Designing a minibinder for a NEAT domain-containing protein from Bacilli

Target sequence: MFSKKMFILATVVSSIGFGIAAPNIHADNVANATSSQVSNSAKYTDGMYQVNTTYLKQGTTNASTMGKYMSAVSDVTIKGNTAKLTISANSASSAKMITGFSINGTSGVKNGNSWTFTLPTSVLENTLNGHVDINVIFFTESQPVDVKLDMSSVN

Starting binder: SEEEEEEEIANLTEEEKRMLRDVFQDTFEDYAEAKAAKDPNAPLERKISKEQFLELFGSNNPKVKRRLLIIMPLFFDENGYMTFEYNQ

Predicted structure:
Amino acid sequence: MFSKKMFILATVVSSIGFGIAAPNIHADNVANATSSQVSNSAKYTDGMYQVNTTYLKQGTTNASTMGKYMSAVSDVTIKGNTAKLTISANSASSAKMITGFSINGTSGVKNGNSWTFTLPTSVLENTLNGHVDINVIFFTESQPVDVKLDMSSVN
Amino acid sequence: SEEEEEEEIANLTEEEKRMLRDVFQDTFEDYAEAKAAKDPNAPLERKISKEQFLELFGSNNPKVKRRLLIIMPLFFDENGYMTFEYNQ
């Protein structure tokens, strides 16, 4: 915090002289540092982003017709290795016909015209396997759809 | 029950009709592509008969099949075919 805290090294040296403080400090610091440094590598800067989103016929690079009912922009909130993805229908009438949306077998939390998912940041550049649940009058269909995020705008 | 279903169909908005057609579009394209992969000499199909439609979308459930028969006039031409556009 202060450059004068360079004397922390001198304090540690004094602690080395007493043994008890130095071993506890080193063990705790080494254990925490080792644990933290081995497993965590932030792939993106924390923050809130809007990303271009494409809806594909599952297993292809061809546009799904379901994309006509979705916003081409999604919200991604990055916090460490966890992302909160929010995808949206492009209108209230589209959202009324879409009763659910799942990604990788997990249903999103619907709020208004949107569905929110918690995902590891490691999968965001992958094609995400999804299903869109449609209800129009008495017809119900769970349509497979892949979701592709353009993460290039997030660094 | 049947009268209620006919009323619901009569009250479909243009956007609801478009959504149904788009759902059928994706499913038909997947079927046609799979069929073409099995027979490389066959052209990619662009239309289906009423019988093919019922096989694809509802032949396993009599209630669903009846509902499909009620909506089919919305999508089928006078020759008994529903036509699909690729790359549209």
């Amino acid at each position: 915090m202060f450059s004068k805290k360079m004397f922390i090294l001198a304090t540690v040296v004094s602690s080395i002289g007493f043994g008890i403080a130095a071993p506890n400090i080193h063990a705790d610091n080494v254990a925490n540092a080792t644990s933290s440094q081995v497993s965590n590598s932030a792939k993106y800067t924390d923050g809130m982003y809007q990303v271009n989103t494409t809806y594909l016929k599952q297993g292809t690079t061809n546009a799904s017709t379901m994309g006509k009912y979705m916003s081409a922009v999604s919200d991604v909130t990055i916090k460490g290795n966890t992302a909160k993805l929010t995808i949206s229908a492009n209108s209230a009438s589209s959202a009324k016909m879409i009763t659910g949306f799942s990604i990788n077998g997990t249903s999103g939390v619907k709020n208004g015209n949107s569905w929110t998912f918690t995902l590891p940041t490691s999968v965001l550049e992958n094609t995400l396997n999804g299903h869109v649940d449609i209800n129009v009058i008495f017809f119900t269909e769970s349509q497979p759809v892949d979701v592709k995020l353009d993460m290039s705008s997030v660094n | 029950s049947e009268e209620e279903e006919e009323e619901e169909i009569a009250n479909l908005t243009e956007e609801e009709k478009r959504m149904l057609r788009d759902v059928f579009q994706d499913t038909f394209e997947d079927y046609a592509e799979a069929k073409a992969a099995k027979d490389p000499n066959a052209p990619l199909e662009r239309k289906i008969s009423k019988e093919q439609f019922l096989e694809l979308f509802g032949s396993n459930n009599p209630k669903v099949k009846r509902r499909l028969l009620i909506i089919m006039p919305l999508f089928f031409d006078e020759n008994g075919y529903m036509t699909f556009e690729y790359n549209q």

All structures and binding effects here are model predictions, so experiments might show something different.

Problem: What does E8Q+I71L, in binder helices 1 and 4, do to the starting design?

Solution: It is predicted to be beneficial and becomes the current lead. Q8 still rests on target I137, and L71 on target F138 and F139. Binder V23 gains contact with F139, while two hydrogen bonds to the target disappear. These contacts do not clearly explain the gain or single out either swap.

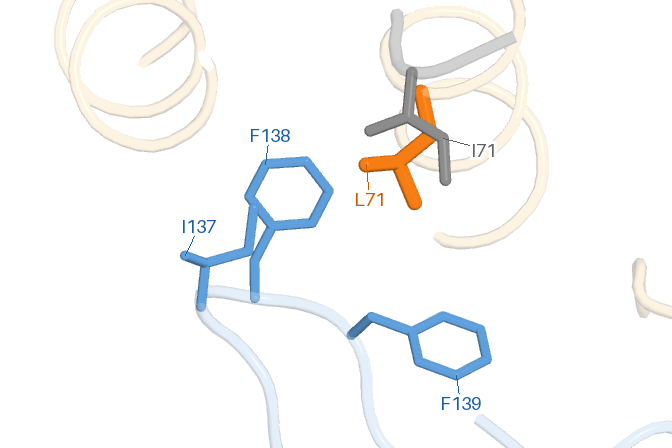
I71L near target I137, F138 and F139, with the old binder overlaid on the new pose, the old side chain gray, the new one orange and target residues blue. Throughout, dashed lines are the polar contacts of just the one model drawn; the text goes by what most predictions agree on, which may be fewer bonds.

Problem: How does D22W, in helix 2, compare with the current lead?

Solution: It underperforms in silico. D22 forms a salt bridge with target K68 and hydrogen bonds with T65 and Y69. Tryptophan gives these up, reaches target M66 and I134, and shifts the pose. The added hydrophobic contact apparently cannot replace the polar ones.

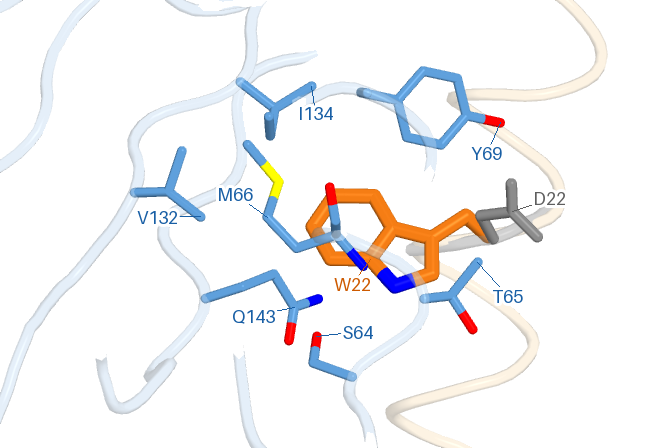
D22W near target T65, M66, Y69 and I134.

Problem: What follows from Q8R+L56E, in helices 1 and 3?

Solution: This mutant is expected to be a far weaker binder. R8 keeps the contact with target I137. L56 has no lasting target contact, and E56 only grazes target F2 and K5. Replacing leucine with a charge may disturb the binder's own packing, but neither swap is tested alone.

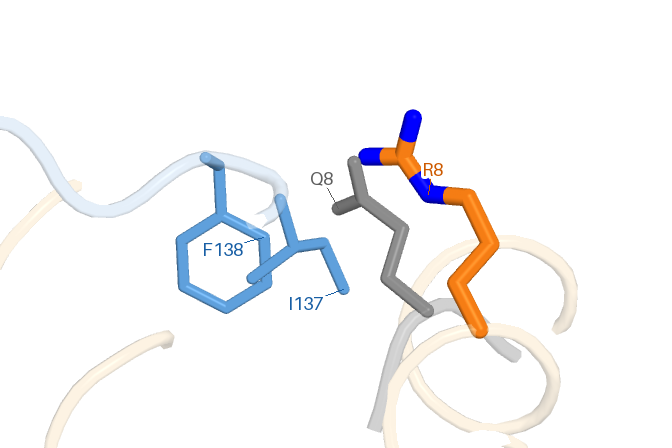
Q8R beside target I137 and F138.

Problem: What is the effect of reversing a helix 2 charge with R18D?

Solution: It is predicted to be neutral, and R18 stays. Both residues make a backbone hydrogen bond with target Y69, which probably explains why the side chain matters little.

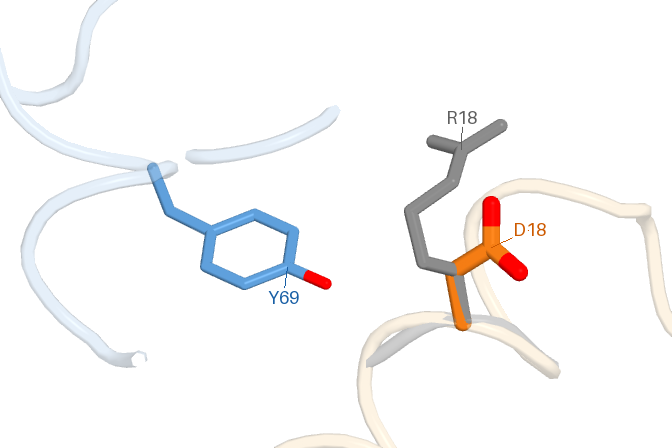
R18D beside target Y69.

Problem: How does I9D, in helix 1, fare?

Solution: The swap is computed to be unfavorable. Aspartate touches target F138 as isoleucine does, but a carboxylate is probably a poor partner for that nonpolar ring. Binder M19 also loses contact with target V136, and binder V23 with F139.

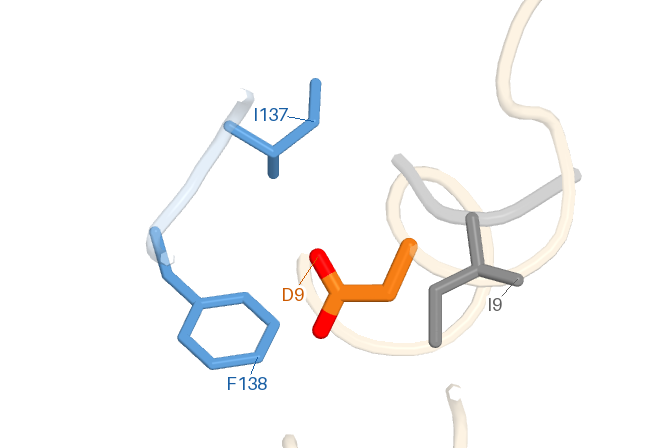
I9D beside target I137 and F138.

Problem: What happens with V64K, in helix 4?

Solution: It outperforms in silico and becomes the current lead. Valine makes no consistent target contact, whereas the longer, positive lysine forms a salt bridge with target E141. That pairing plausibly supplies the gain, along with a restored backbone hydrogen bond from binder V23 to target Q143.

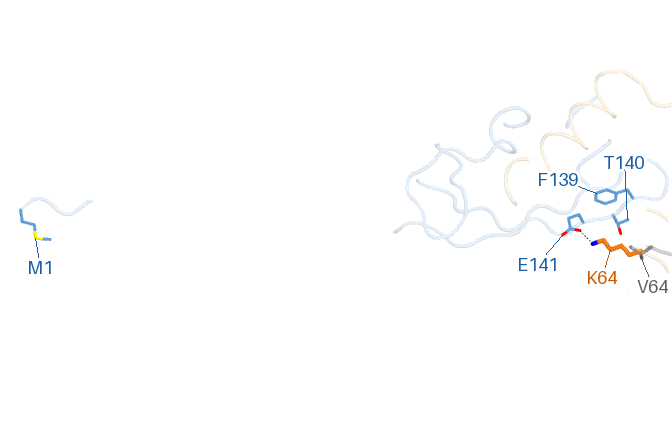
V64K near target F139, T140 and E141.

Problem: What does E16R+D26S+D30W do in helix 2?

Solution: It is predicted to be deleterious. R16 still lies against target M97 and V136. S26 exchanges hydrogen bonds with target S64 and T65 for one with Q143. W30 touches target K57, Q58 and P144 but loses the salt bridge to K57. Removing two acids near that lysine may hurt, though no single swap can be blamed.

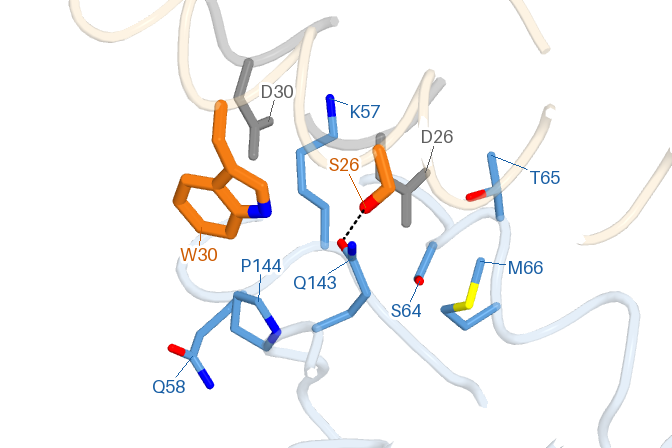
D26S and D30W near target K57, S64, T65 and Q143.

Problem: How does A36H, further along helix 2, compare?

Solution: It is computed to be neutral and is not kept. Neither residue holds a contact with the target, so the larger side chain seems to have nothing to engage.

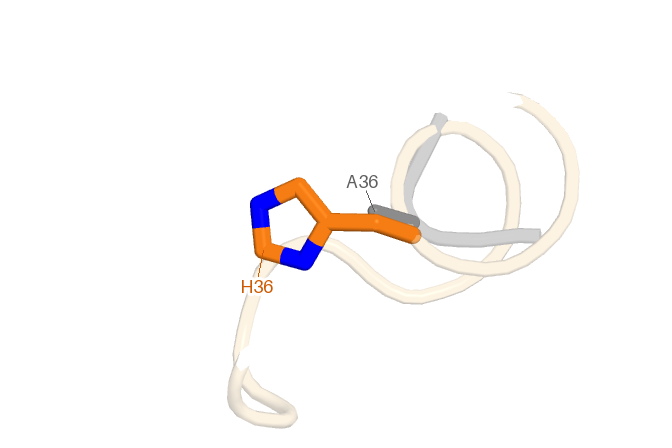
A36H, with no target residue near enough to draw.

Problem: What is the result of Q8Y+E15D, in helices 1 and 2?

Solution: The mutant is expected to be a weaker binder. Y8 spreads from target I137 onto V136 and F138, while binder L71 loses F138 and binder V23 loses F139. The shorter D15 hydrogen-bonds to target S93 but no longer touches M97. Either swap could account for the decline.

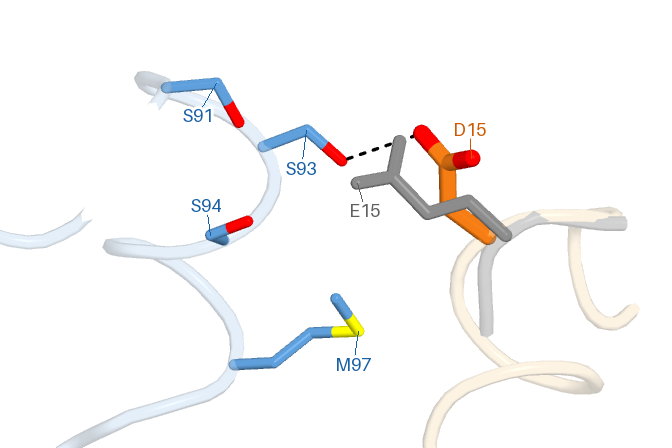
E15D near target S93, S94 and M97.

Problem: What does E5L do in helix 1?

Solution: It is computed to be favorable and joins the current lead. Both residues lie against target F138, but nonpolar leucine probably suits the ring better than glutamate. Nearby contacts rearrange: binder F57 gains F139 and L68 gains F138, while binder Q8, I9 and L71 each lose a contact.

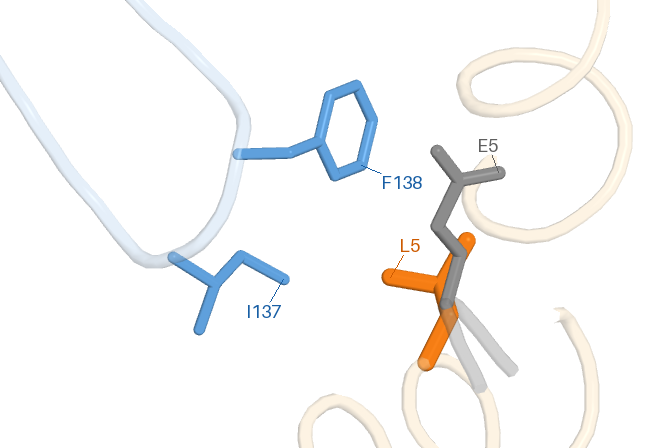
E5L beside target I137 and F138.

Problem: How does E16Q+R21H+S59G, in helix 2 and a loop, perform?

Solution: It is predicted to be neutral, leaving the current lead in place. Q16 preserves the contacts with target M97 and V136, and binder positions 21 and 59 engage the target neither before nor after.

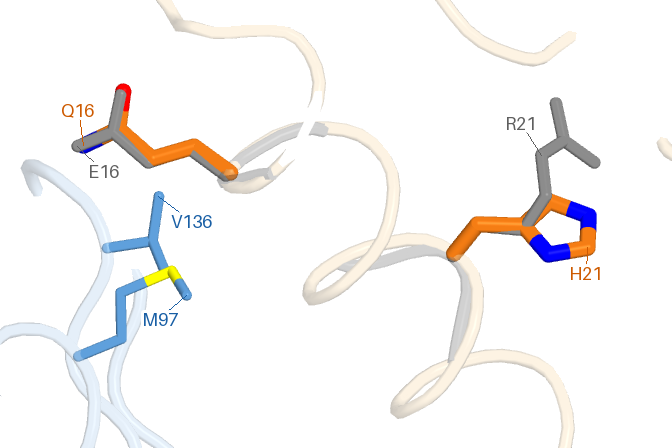
E16Q and R21H, with target M97 and V136 and the old binder overlaid on the new pose.

Problem: What comes of D26W+L68V, in helices 2 and 4?

Solution: It underperforms by a wide margin in silico. W26 abandons the hydrogen bonds to target S64 and T65 and extends toward M66, V132 and I134, while binder D22 loses its backbone bond to T65. Where L68 covers target F138 and F139, the shorter valine just brushes F138. Both crowding and lost packing may contribute.

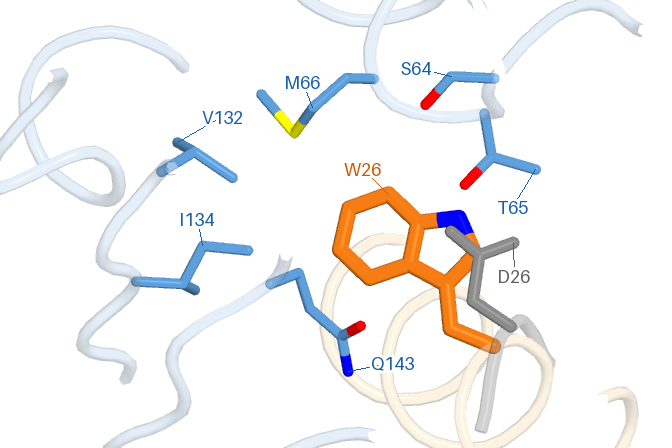
D26W near target S64, T65, M66 and I134, with the old binder overlaid on the new pose.

Problem: What is the effect of M19F, in helix 2?

Solution: It is computed to be neutral, so M19 remains. Phenylalanine keeps methionine's contacts with target M66, Y69, M97 and I134 and adds I98 and V136. Binder R18, V23 and T27 each lose a contact, perhaps offsetting the fuller packing.

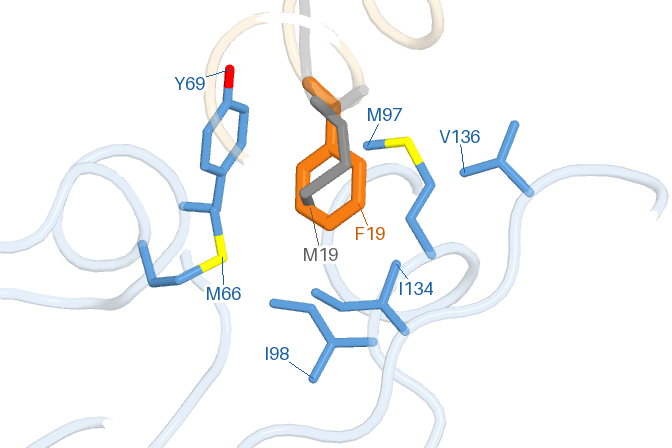
M19F among target M66, Y69, M97, I98, I134 and V136.

Problem: How does E16Q+E33R+R67H, in helices 2 and 4, fare?

Solution: This mutant is expected to be a stronger binder and becomes the current lead. Q16 stays on target M97 and V136, and H67 on F138. R33 drops the salt bridge to target K57, but binder D26 takes it up and adds a backbone hydrogen bond there. That rearrangement may help, although the credit cannot be divided among the swaps.

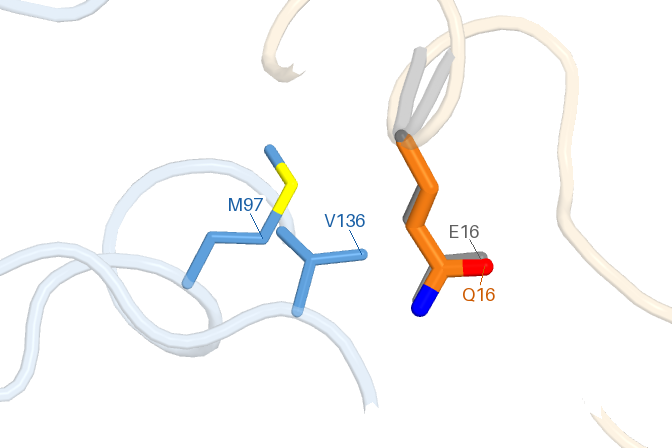
E16Q beside target M97 and V136.

Problem: What does L20Y+Q25R+D26P do in helix 2?

Solution: It is predicted to be strongly deleterious, and the pose moves. Y20 leaves target F139 for I134 and the backbone of N135, R25 loses a faint contact with T65, and P26 loses all of aspartate's contacts with K57, S64 and T65. Proline lacks a backbone NH and may distort the helix, but its role is not isolated.

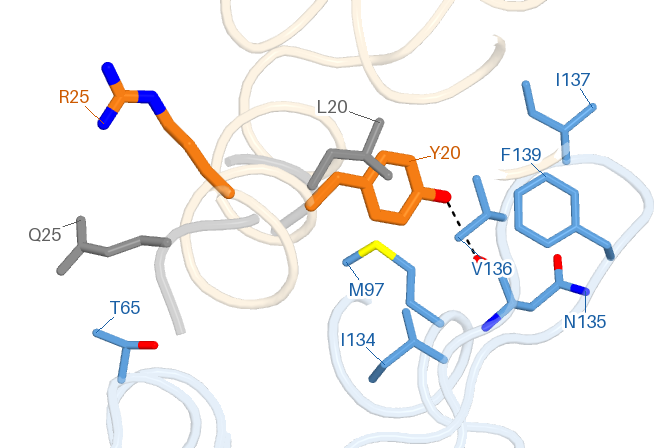
L20Y and Q25R, with target T65, I134, N135, V136 and F139.

Problem: What happens when D22S+E29D shortens two helix 2 side chains?

Solution: The pair is computed to be unfavorable. S22 keeps hydrogen bonds with target T65 and Y69 but loses the salt bridge to K68. D29 gains a salt bridge to target K57 as binder D30 loses its own. The K68 loss, shared with D22W, is a plausible cause.

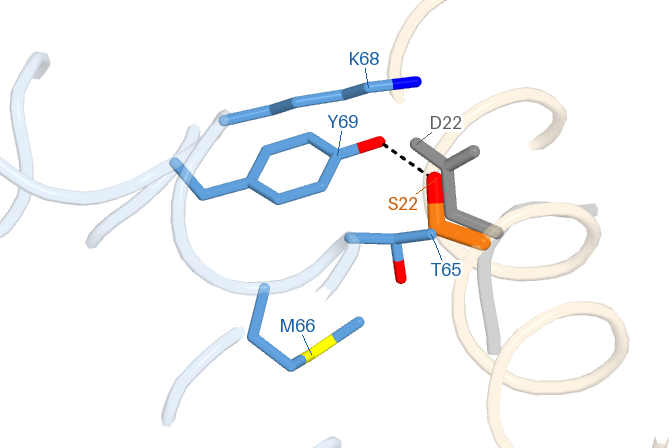
D22S near target T65, K68 and Y69.

Problem: How does D26N, in helix 2, compare?

Solution: It is predicted to be neutral, and D26 stays. Asparagine loses the salt bridge to target K57 and the hydrogen bonds to S64 and T65, but retains the backbone bond to K57 and adds a hydrogen bond to Q143. Aspartate's charge and particular bonds therefore seem replaceable.

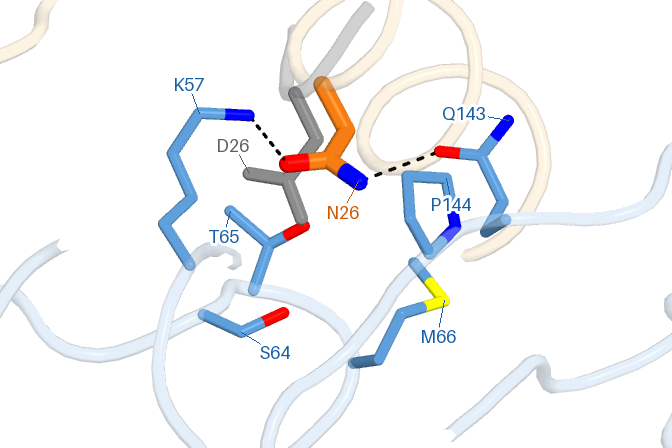
D26N near target K57, S64, T65 and Q143.

The best design overall carries E5L+E8Q+E16Q+E33R+V64K+R67H+I71L. It far outperforms the start in silico, and its interface is predicted with confidence.

Final binder: SEEELEEQIANLTEEQKRMLRDVFQDTFEDYARAKAAKDPNAPLERKISKEQFLELFGSNNPKKKRHLLILMPLFFDENGYMTFEYNQ

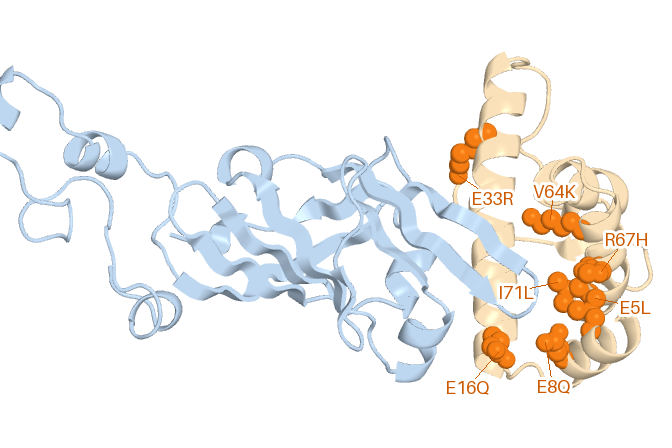
The final complex, with the target pale blue, the binder pale orange and side chains that differ from the start as orange spheres.

The predictions favor nonpolar side chains against the target's hydrophobic surface. Binder position 19, as methionine or phenylalanine, sits among target M66, Y69, M97 and I134, with binder L20 and V23 extending the contact to V136 and F139. Binder L5, F24, F57, L68 and L71 cover the target's F138 and F139 rings, and acids at binder positions 5 and 9 fare worse than nonpolar residues.

Along the polar edge, the predictions favor aspartate at binder position 22 for target K68, T65 and Y69, and aspartate or asparagine at 26, with binder D30 pairing with target K57. Lysine is favored at binder position 64, although its salt bridge to target E141 is not among the final contacts. Binder positions 18 and 36 appear tolerant. The predictions argue against tryptophan at 22 and, less certainly because other swaps accompany them, against tryptophan or proline at 26, glutamate at 56 and valine at 68.